# Fitting a nanobody to an actinomycete thioesterase

A proline, its rigid ring set in a loop between a threonine and a valine, was the landmark of the site examined here. The target was a putative thioesterase from Actinomycetes, and the binder was a nanobody (VHH). All structures and binding effects described here were computed, not measured.

Target sequence: MSSYQHAVTDADTAETLGSGDLPVLATPRLINWCERAAFAEAREALQEGQTTVGTTVKVDHVKATPVGSTVTVSCSKPKNDGRRLIFHVSVKDAAGEVVAQGEVHRAVVDRDRFLARFGGAQA

Starting nanobody: QVQLQESGGGLVQPGGSLRLSCAASGFLDSDYYYYWVRQAPEKGLEWVSTIDLKIDATYYKDSVKGRFTVSRDNAKNTLYLQMNSLKPEDAAQYYCARIGVRFSSSSYRGQGTQVTVSS

Modelled complex:
Amino acid sequence: MSSYQHAVTDADTAETLGSGDLPVLATPRLINWCERAAFAEAREALQEGQTTVGTTVKVDHVKATPVGSTVTVSCSKPKNDGRRLIFHVSVKDAAGEVVAQGEVHRAVVDRDRFLARFGGAQA
Amino acid sequence: QVQLQESGGGLVQPGGSLRLSCAASGFLDSDYYYYWVRQAPEKGLEWVSTIDLKIDATYYKDSVKGRFTVSRDNAKNTLYLQMNSLKPEDAAQYYCARIGVRFSSSSYRGQGTQVTVSS
């Protein structure tokens, strides 16, 4: 299990992101930090030319975090269920209290084949 | 329902000081974060500072660090914002507010107090 620290800034609030009107850590930003952790942890499960794309996020955000505070995202090693990579995530504040927890799912794709299906290939 | 009433605003010269007060109608509750926001004419709300009463931690917007200080007096159920070295860009309506640490609690923002900085 790996950990990733983030300081909550004005740019990370619900008010600033438009997902609410309060100056606390926005749920979409928290989810972004969880996905960044899962993306980084997915690397060990990949072969050359592969990447991952996000598919499902199931996260309960249960505690407000004020601007200036720090949170730590803990992310499990990827669990492969044959269809996807599953990551368990936990977010704690500086006091060690749970801010959020749940899971993030990612699909493994071949980068060039994925881009070709959307017209991104140069050839 | 706890109410918050701001006071202490006024007119000051650049470089001057003011102390704002935020009087709560009940005790200062550590299950809430208390914070100051401000609004200049034709602008949105801007976060200024927050206090976490449970751990006595204070947080400040970068532009006010070193000039503004939040404090509390639990006996008077009052928070203070000491504003030193005031600049024209600090002129705004200042609001005291609180939000529950757990999302099951309601939030409240006071009526505000005006700070004007002019040369």
């Amino acid at each position: 299990m790996s950990s990733y620290q983030h300081a909550v800034t004005d740019a990370d609030t619900a008010e600033t992101l438009g997902s609410g009107d309060l100056p606390v850590l926005a749920t979409p930003r928290l989810i972004n930090w969880c996905e960044r952790a899962a993306f980084a942890e997915a690397r060990e499960a990949l072969q050359e030319g592969q990447t991952t794309v996000g598919t499902t996020v199931k996260v309960d955000h249960v505690k407000a975090t004020p601007v200036g505070s720090t949170v730590t995202v803990s992310c499990s090693k990827p669990k492969n269920d044959g269809r996807r990579l599953i990551f368990h995530v936990s977010v704690k504040d500086a006091a060690g209290e749970v801010v959020a927890q749940g899971e993030v799912h990612r699909a493994v794709v071949d980068r060039d084949r994925f881009l070709a299906r959307f017209g991104g290939a140069q050839a | 329902q706890v109410q918050l009433q701001e006071s202490g605003g006024g007119l000051v010269q650049p470089g001057g000081s003011l102390r704002l007060s935020c009087a709560a109608s009940g005790f200062l509750d550590s299950d809430y974060y208390y914070y100051w926001v401000r609004q200049a004419p034709e602008k949105g709300l801007e976060w200024v500072s927050t206090i976490d009463l449970k751990i006595d931690a204070t947080y400040y917007k970068d532009s006010v660090k070193g000039r503004f200080t939040v404090s509390r007096d639990n006996a008077k159920n009052t928070l203070y914002l000491q504003m030193n070295s005031l600049k024209p860009e600090d002129a705004a309506q200042y609001y005291c507010a609180r939000i529950g640490v757990r999302f099951s609690s309601s939030s409240y923002r006071g009526q505000g107090t005006q700070v004007t900085v002019s040369s």

Residues were numbered sequentially along each chain, not by an antibody scheme. Each mutant was made from, and compared with, the best design so far, called the incumbent. The first incumbent, the starting nanobody, could not be placed reliably on the target.

## Mutant 1

Two CDR1 mutations, Y to S at position 33 and Y to L at position 35, lowered predicted affinity. Both removed an aromatic ring, but neither design had a dependable pose in which to trace the loss.

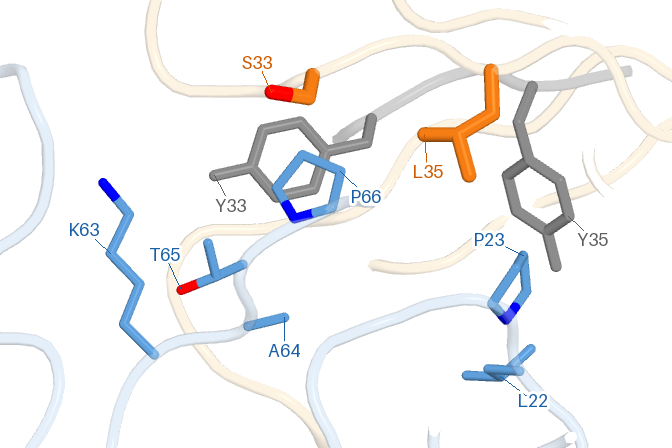
Y to S at position 33 and Y to L at position 35, with old side chains gray, new ones orange, and target residues including P23, A64 and P66 blue. Dashes in these pictures mark polar contacts in a single prediction; the text goes by what most predictions agree on, which may be fewer bonds.

## Mutant 2

Changing Y to N at position 33 in CDR1 and R to T at position 102 in CDR3 gave a poorer predicted binder. Smaller polar groups replaced a ring and a positive charge. The placement stayed uncertain, so contacts offered no explanation.

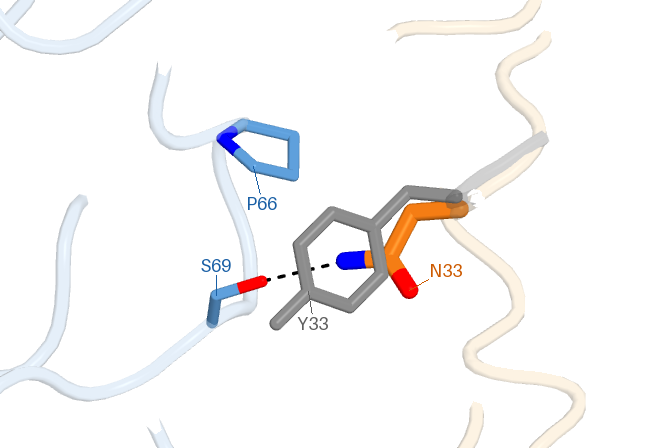
Y to N at position 33 near target P66 and S69, with the old binder overlaid on the new pose.

## Mutant 3

With Y to V at position 33 and F to S at position 103, the modelled interaction got weaker. CDR1 and CDR3 each lost aromatic surface, and again no credible binding arrangement emerged.

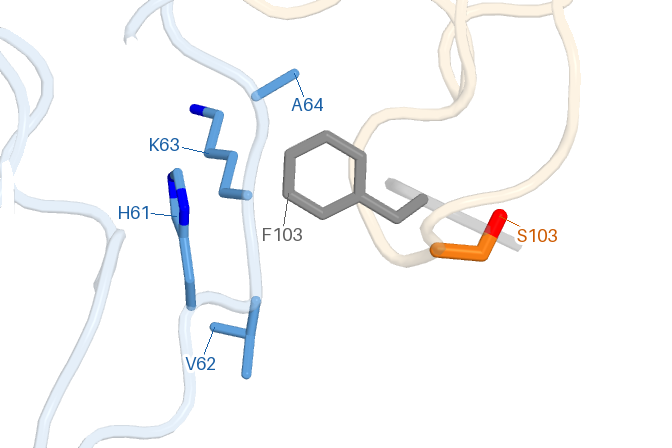
F to S at position 103 beside target H61, V62, K63 and A64.

## Mutant 4

In CDR3, I to Q at position 99 and S to R at position 107 were predicted to diminish binding. The loop became more polar and more positive, but without a settled pose the cause remained unknown.

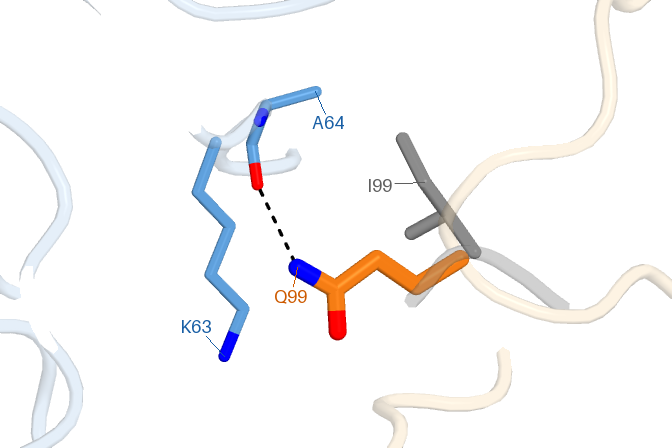
I to Q at position 99 near target K63 and A64, with the old binder overlaid on the new pose.

## Mutant 5

After I to L at position 99 and R to K at position 102, predicted affinity fell. These CDR3 swaps preserved hydrophobicity and charge while altering shape. They yielded no trustworthy contacts, and the starting nanobody remained the incumbent.

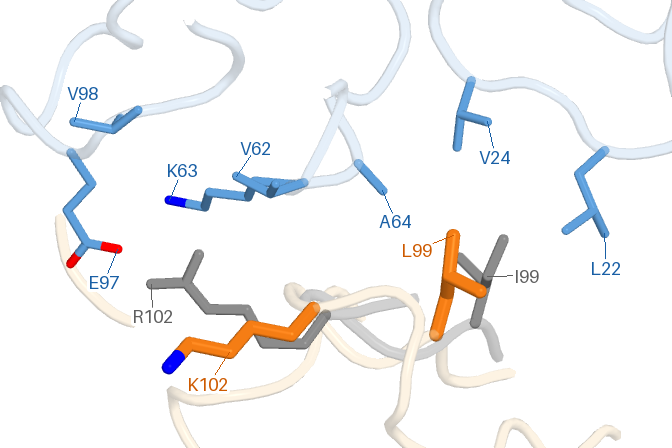
I to L at position 99 and R to K at position 102, with target L22, V24, K63 and E97.

## Mutant 6

Two CDR2 mutations, T to V at position 50 and K to S at position 54, made the modelled interaction far stronger. The nanobody now adopted a well-defined pose, with its V50 resting against target P66, the landmark proline. Binder S54 made no consistent contact.

Valine resembles threonine in shape but has a methyl in place of the hydroxyl, which plausibly suited the nonpolar proline ring. This mutant alone could not separate the two mutations, and both were carried forward.

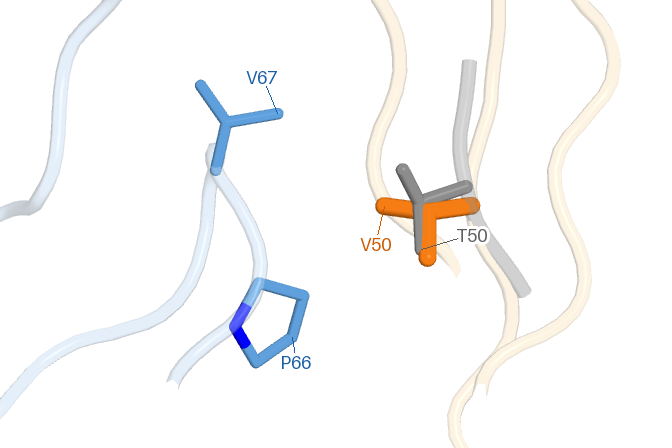
T to V at position 50 beside target P66 and V67.

## Mutant 7

Combining Y to F at position 33 with Y to Q at position 59 produced a far poorer predicted binder. In the incumbent, binder Y33 lay against target A64 and P66 and hydrogen-bonded to the A64 backbone, while Y59 in CDR2 covered target G68 and S69.

Phenylalanine lacks the hydroxyl for that bond, and glutamine lacks a broad ring to lay over a glycine. Either loss may explain why the mutant had no reliable pose.

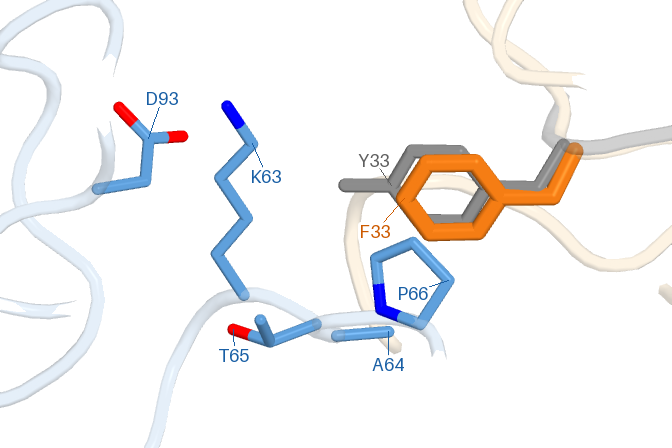
Y to F at position 33, with target K63, A64, T65, P66 and D93.

## Mutant 8

With Y to L at position 33 and Y to T at position 35, predicted affinity fell sharply. Binder Y35 had touched target P23 and hydrogen-bonded to its backbone, much as binder Y33 did at target A64. The shorter replacements probably could not span those gaps, though the mutant's placement was too uncertain to confirm this.

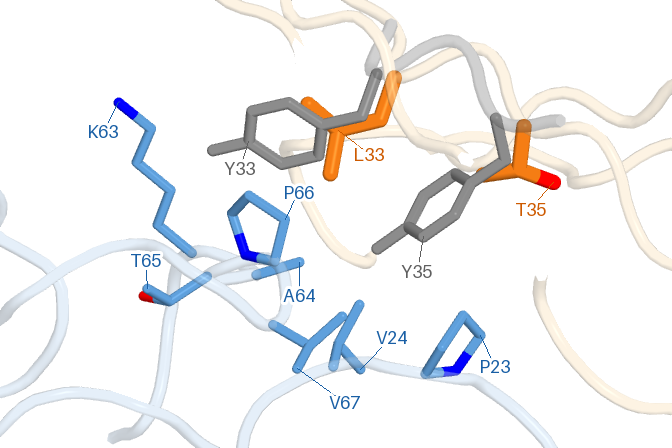
Y to L at position 33 and Y to T at position 35, with target P23, V24, A64 and P66.

## Mutant 9

The CDR2 pair V to M at position 50 and Y to L at position 59 was predicted to diminish binding greatly. The defined pose disappeared. Methionine may have been too long for the space beside target P66, or branched leucine may have fitted target G68 and S69 less well than a flat ring.

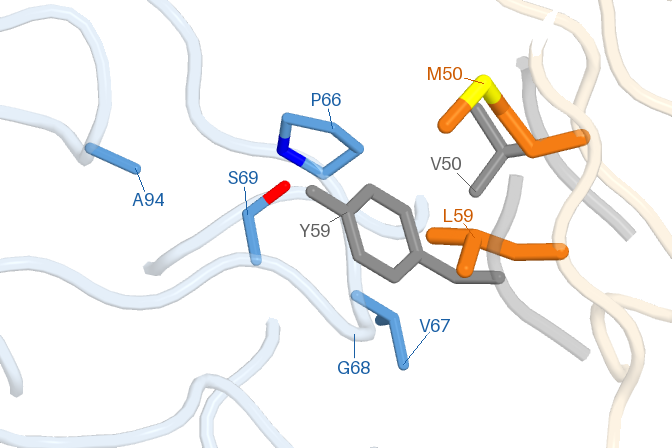
V to M at position 50 and Y to L at position 59, with target P66, V67, G68 and S69.

## Mutant 10

When Y to F at position 33 was paired with F to I at position 103, the modelled interaction got much weaker. Binder F103 had lain along target H61, V62, K63 and A64. With no dependable pose for the mutant, the loss of that ring could not be disentangled from the loss of the tyrosine hydroxyl.

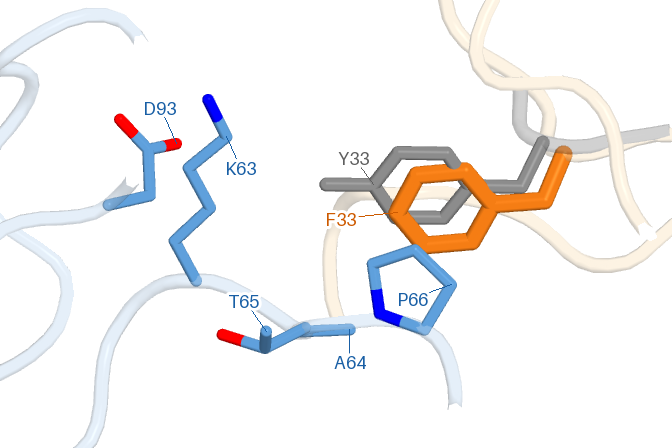
Y to F at position 33 beside the target stretch from K63 to P66.

## Mutant 11

Mutating Y to V at position 35 and Y to H at position 59 gave a much poorer predicted binder. Its placement was unclear. Valine could not reproduce the hydrogen bond to target P23, and histidine offered target G68 and S69 a smaller, more polar ring, so both may have contributed. Mutant 6 remained the incumbent.

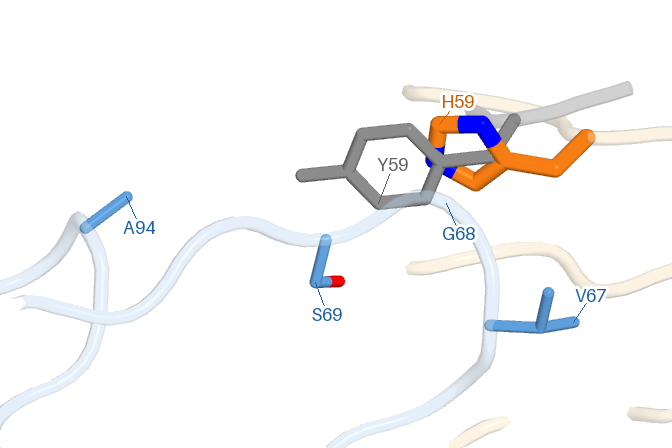
Y to H at position 59, with target V67, G68, S69 and A94.

## Mutant 12

With S to K at position 54 and S to L at position 105, predicted affinity rose. Where serine had found no lasting partner, the restored binder K54 formed a salt bridge with target E97. Position 105 in CDR3 made no consistent contact before or after, so charge pairing was the likelier, though unisolated, explanation.

The pose also survived the lysine's return, suggesting that binder V50 had driven the gain in mutant 6. Both mutations passed into the new incumbent.

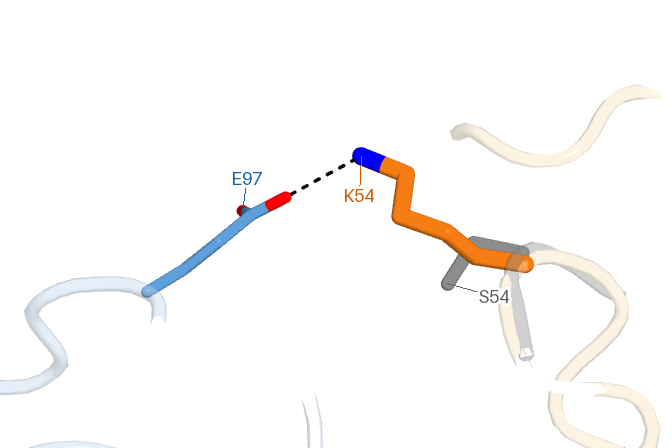
S to K at position 54 beside target E97.

## Mutant 13

Together, D to S at position 29 in CDR1 and F to G at position 103 in CDR3 were predicted to boost binding. Neither residue at position 29 engaged the target consistently, and glycine gave up phenylalanine's contacts with target H61 through A64. Elsewhere, binder K54 gained packing against target E97.

These contacts did not readily explain the improvement. Glycine may have let CDR3 relax, or removing a negative charge may have helped near an acidic site. This mutant became the incumbent.

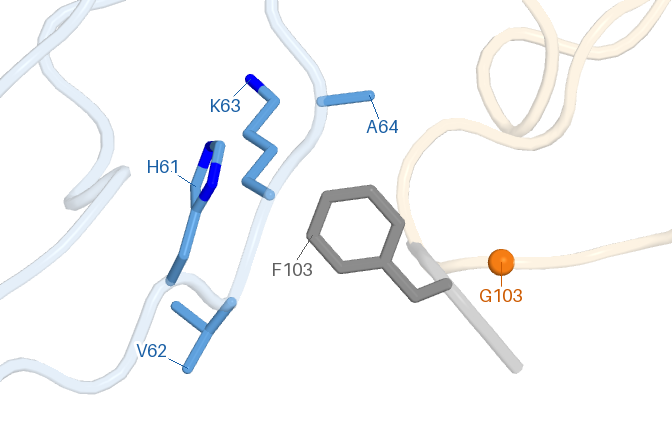
F to G at position 103, with target H61, V62, K63 and A64.

## Mutant 14

Changing Y to F at position 33 and T to I at position 58 weakened the modelled interaction. Binder F33 still rested on target A64 and P66, but the hydrogen bond to the A64 backbone was gone. Position 58 in CDR2 had no regular target partner in either design. The missing hydroxyl was therefore the probable cause, although an indirect effect of isoleucine remained possible.

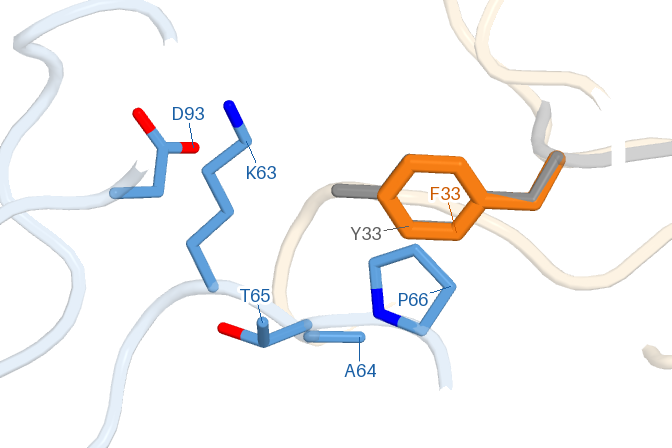
Y to F at position 33 near target A64, P66 and D93.

## Mutant 15

After Y to V at position 33 and I to M at position 55, predicted affinity fell steeply. The nanobody could no longer be placed with confidence. Valine offered target A64 and P66 neither ring nor hydroxyl, while flexible methionine may have fitted less snugly where I55, in CDR2, had met target A94 and A95.

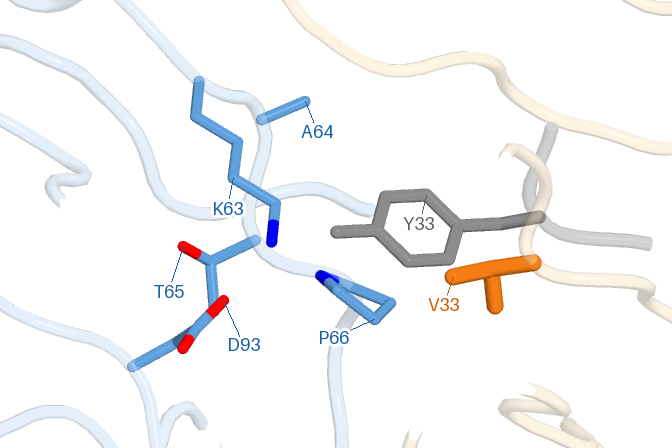
Y to V at position 33, with target K63, A64, T65 and P66.

## The final design

Mutant 13 was the best design overall, and a far better predicted binder than the start. It carried D to S at position 29, T to V at position 50, F to G at position 103 and S to L at position 105. Position 54 had returned to its original lysine.

Final nanobody: QVQLQESGGGLVQPGGSLRLSCAASGFLSSDYYYYWVRQAPEKGLEWVSVIDLKIDATYYKDSVKGRFTVSRDNAKNTLYLQMNSLKPEDAAQYYCARIGVRGSLSSYRGQGTQVTVSS

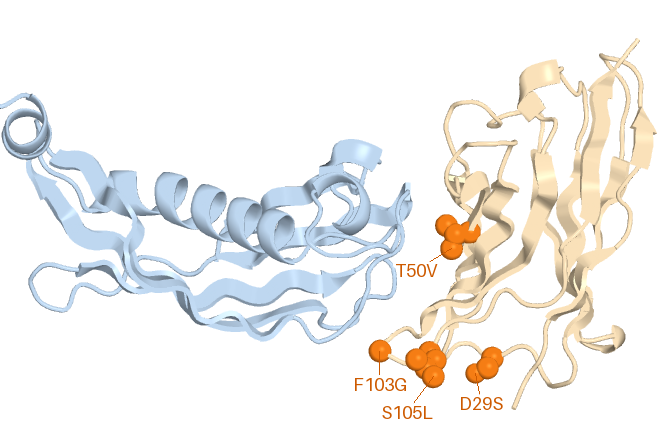
The whole final complex, with the target pale blue, the binder pale orange, and side chains that differ from the start as orange spheres.

## What the target wanted

The predictions favored nonpolar side chains fitted against the target's loops. Binder V50 met target P66, binder I55 met target A94 and A95, and binder I99 met target L22, P23 and V24. Framework W47 lay against target D10, P23 and V67, and hydrogen-bonded to D10.

The confidently modelled final interface also used the target's backbone. Binder Y33 and Y35 hydrogen-bonded to it at A64 and P23 respectively, and the backbone of binder V101 paired with that of target A64. Binder Y59 covered target G68 and S69 and hydrogen-bonded to the serine. Positive side chains answered the acids: binder K54 and R102 formed salt bridges with target E97, as did framework K61 with target D10. Binder positions 47, 61 and 101 were never varied, so their roles rested on modelled contacts alone.

Overall, the predictions favored a binder with tyrosines at 33, 35 and 59, compact valine at 50, branched hydrophobic residues at 55 and 99, and positive charges at 54 and 102, with no need for a large side chain at 103. Because mutations came in pairs, each preference was an inference. The clearest thing to avoid was replacing those tyrosines: every mutant that did so, even with phenylalanine at 33, was a poorer predicted binder.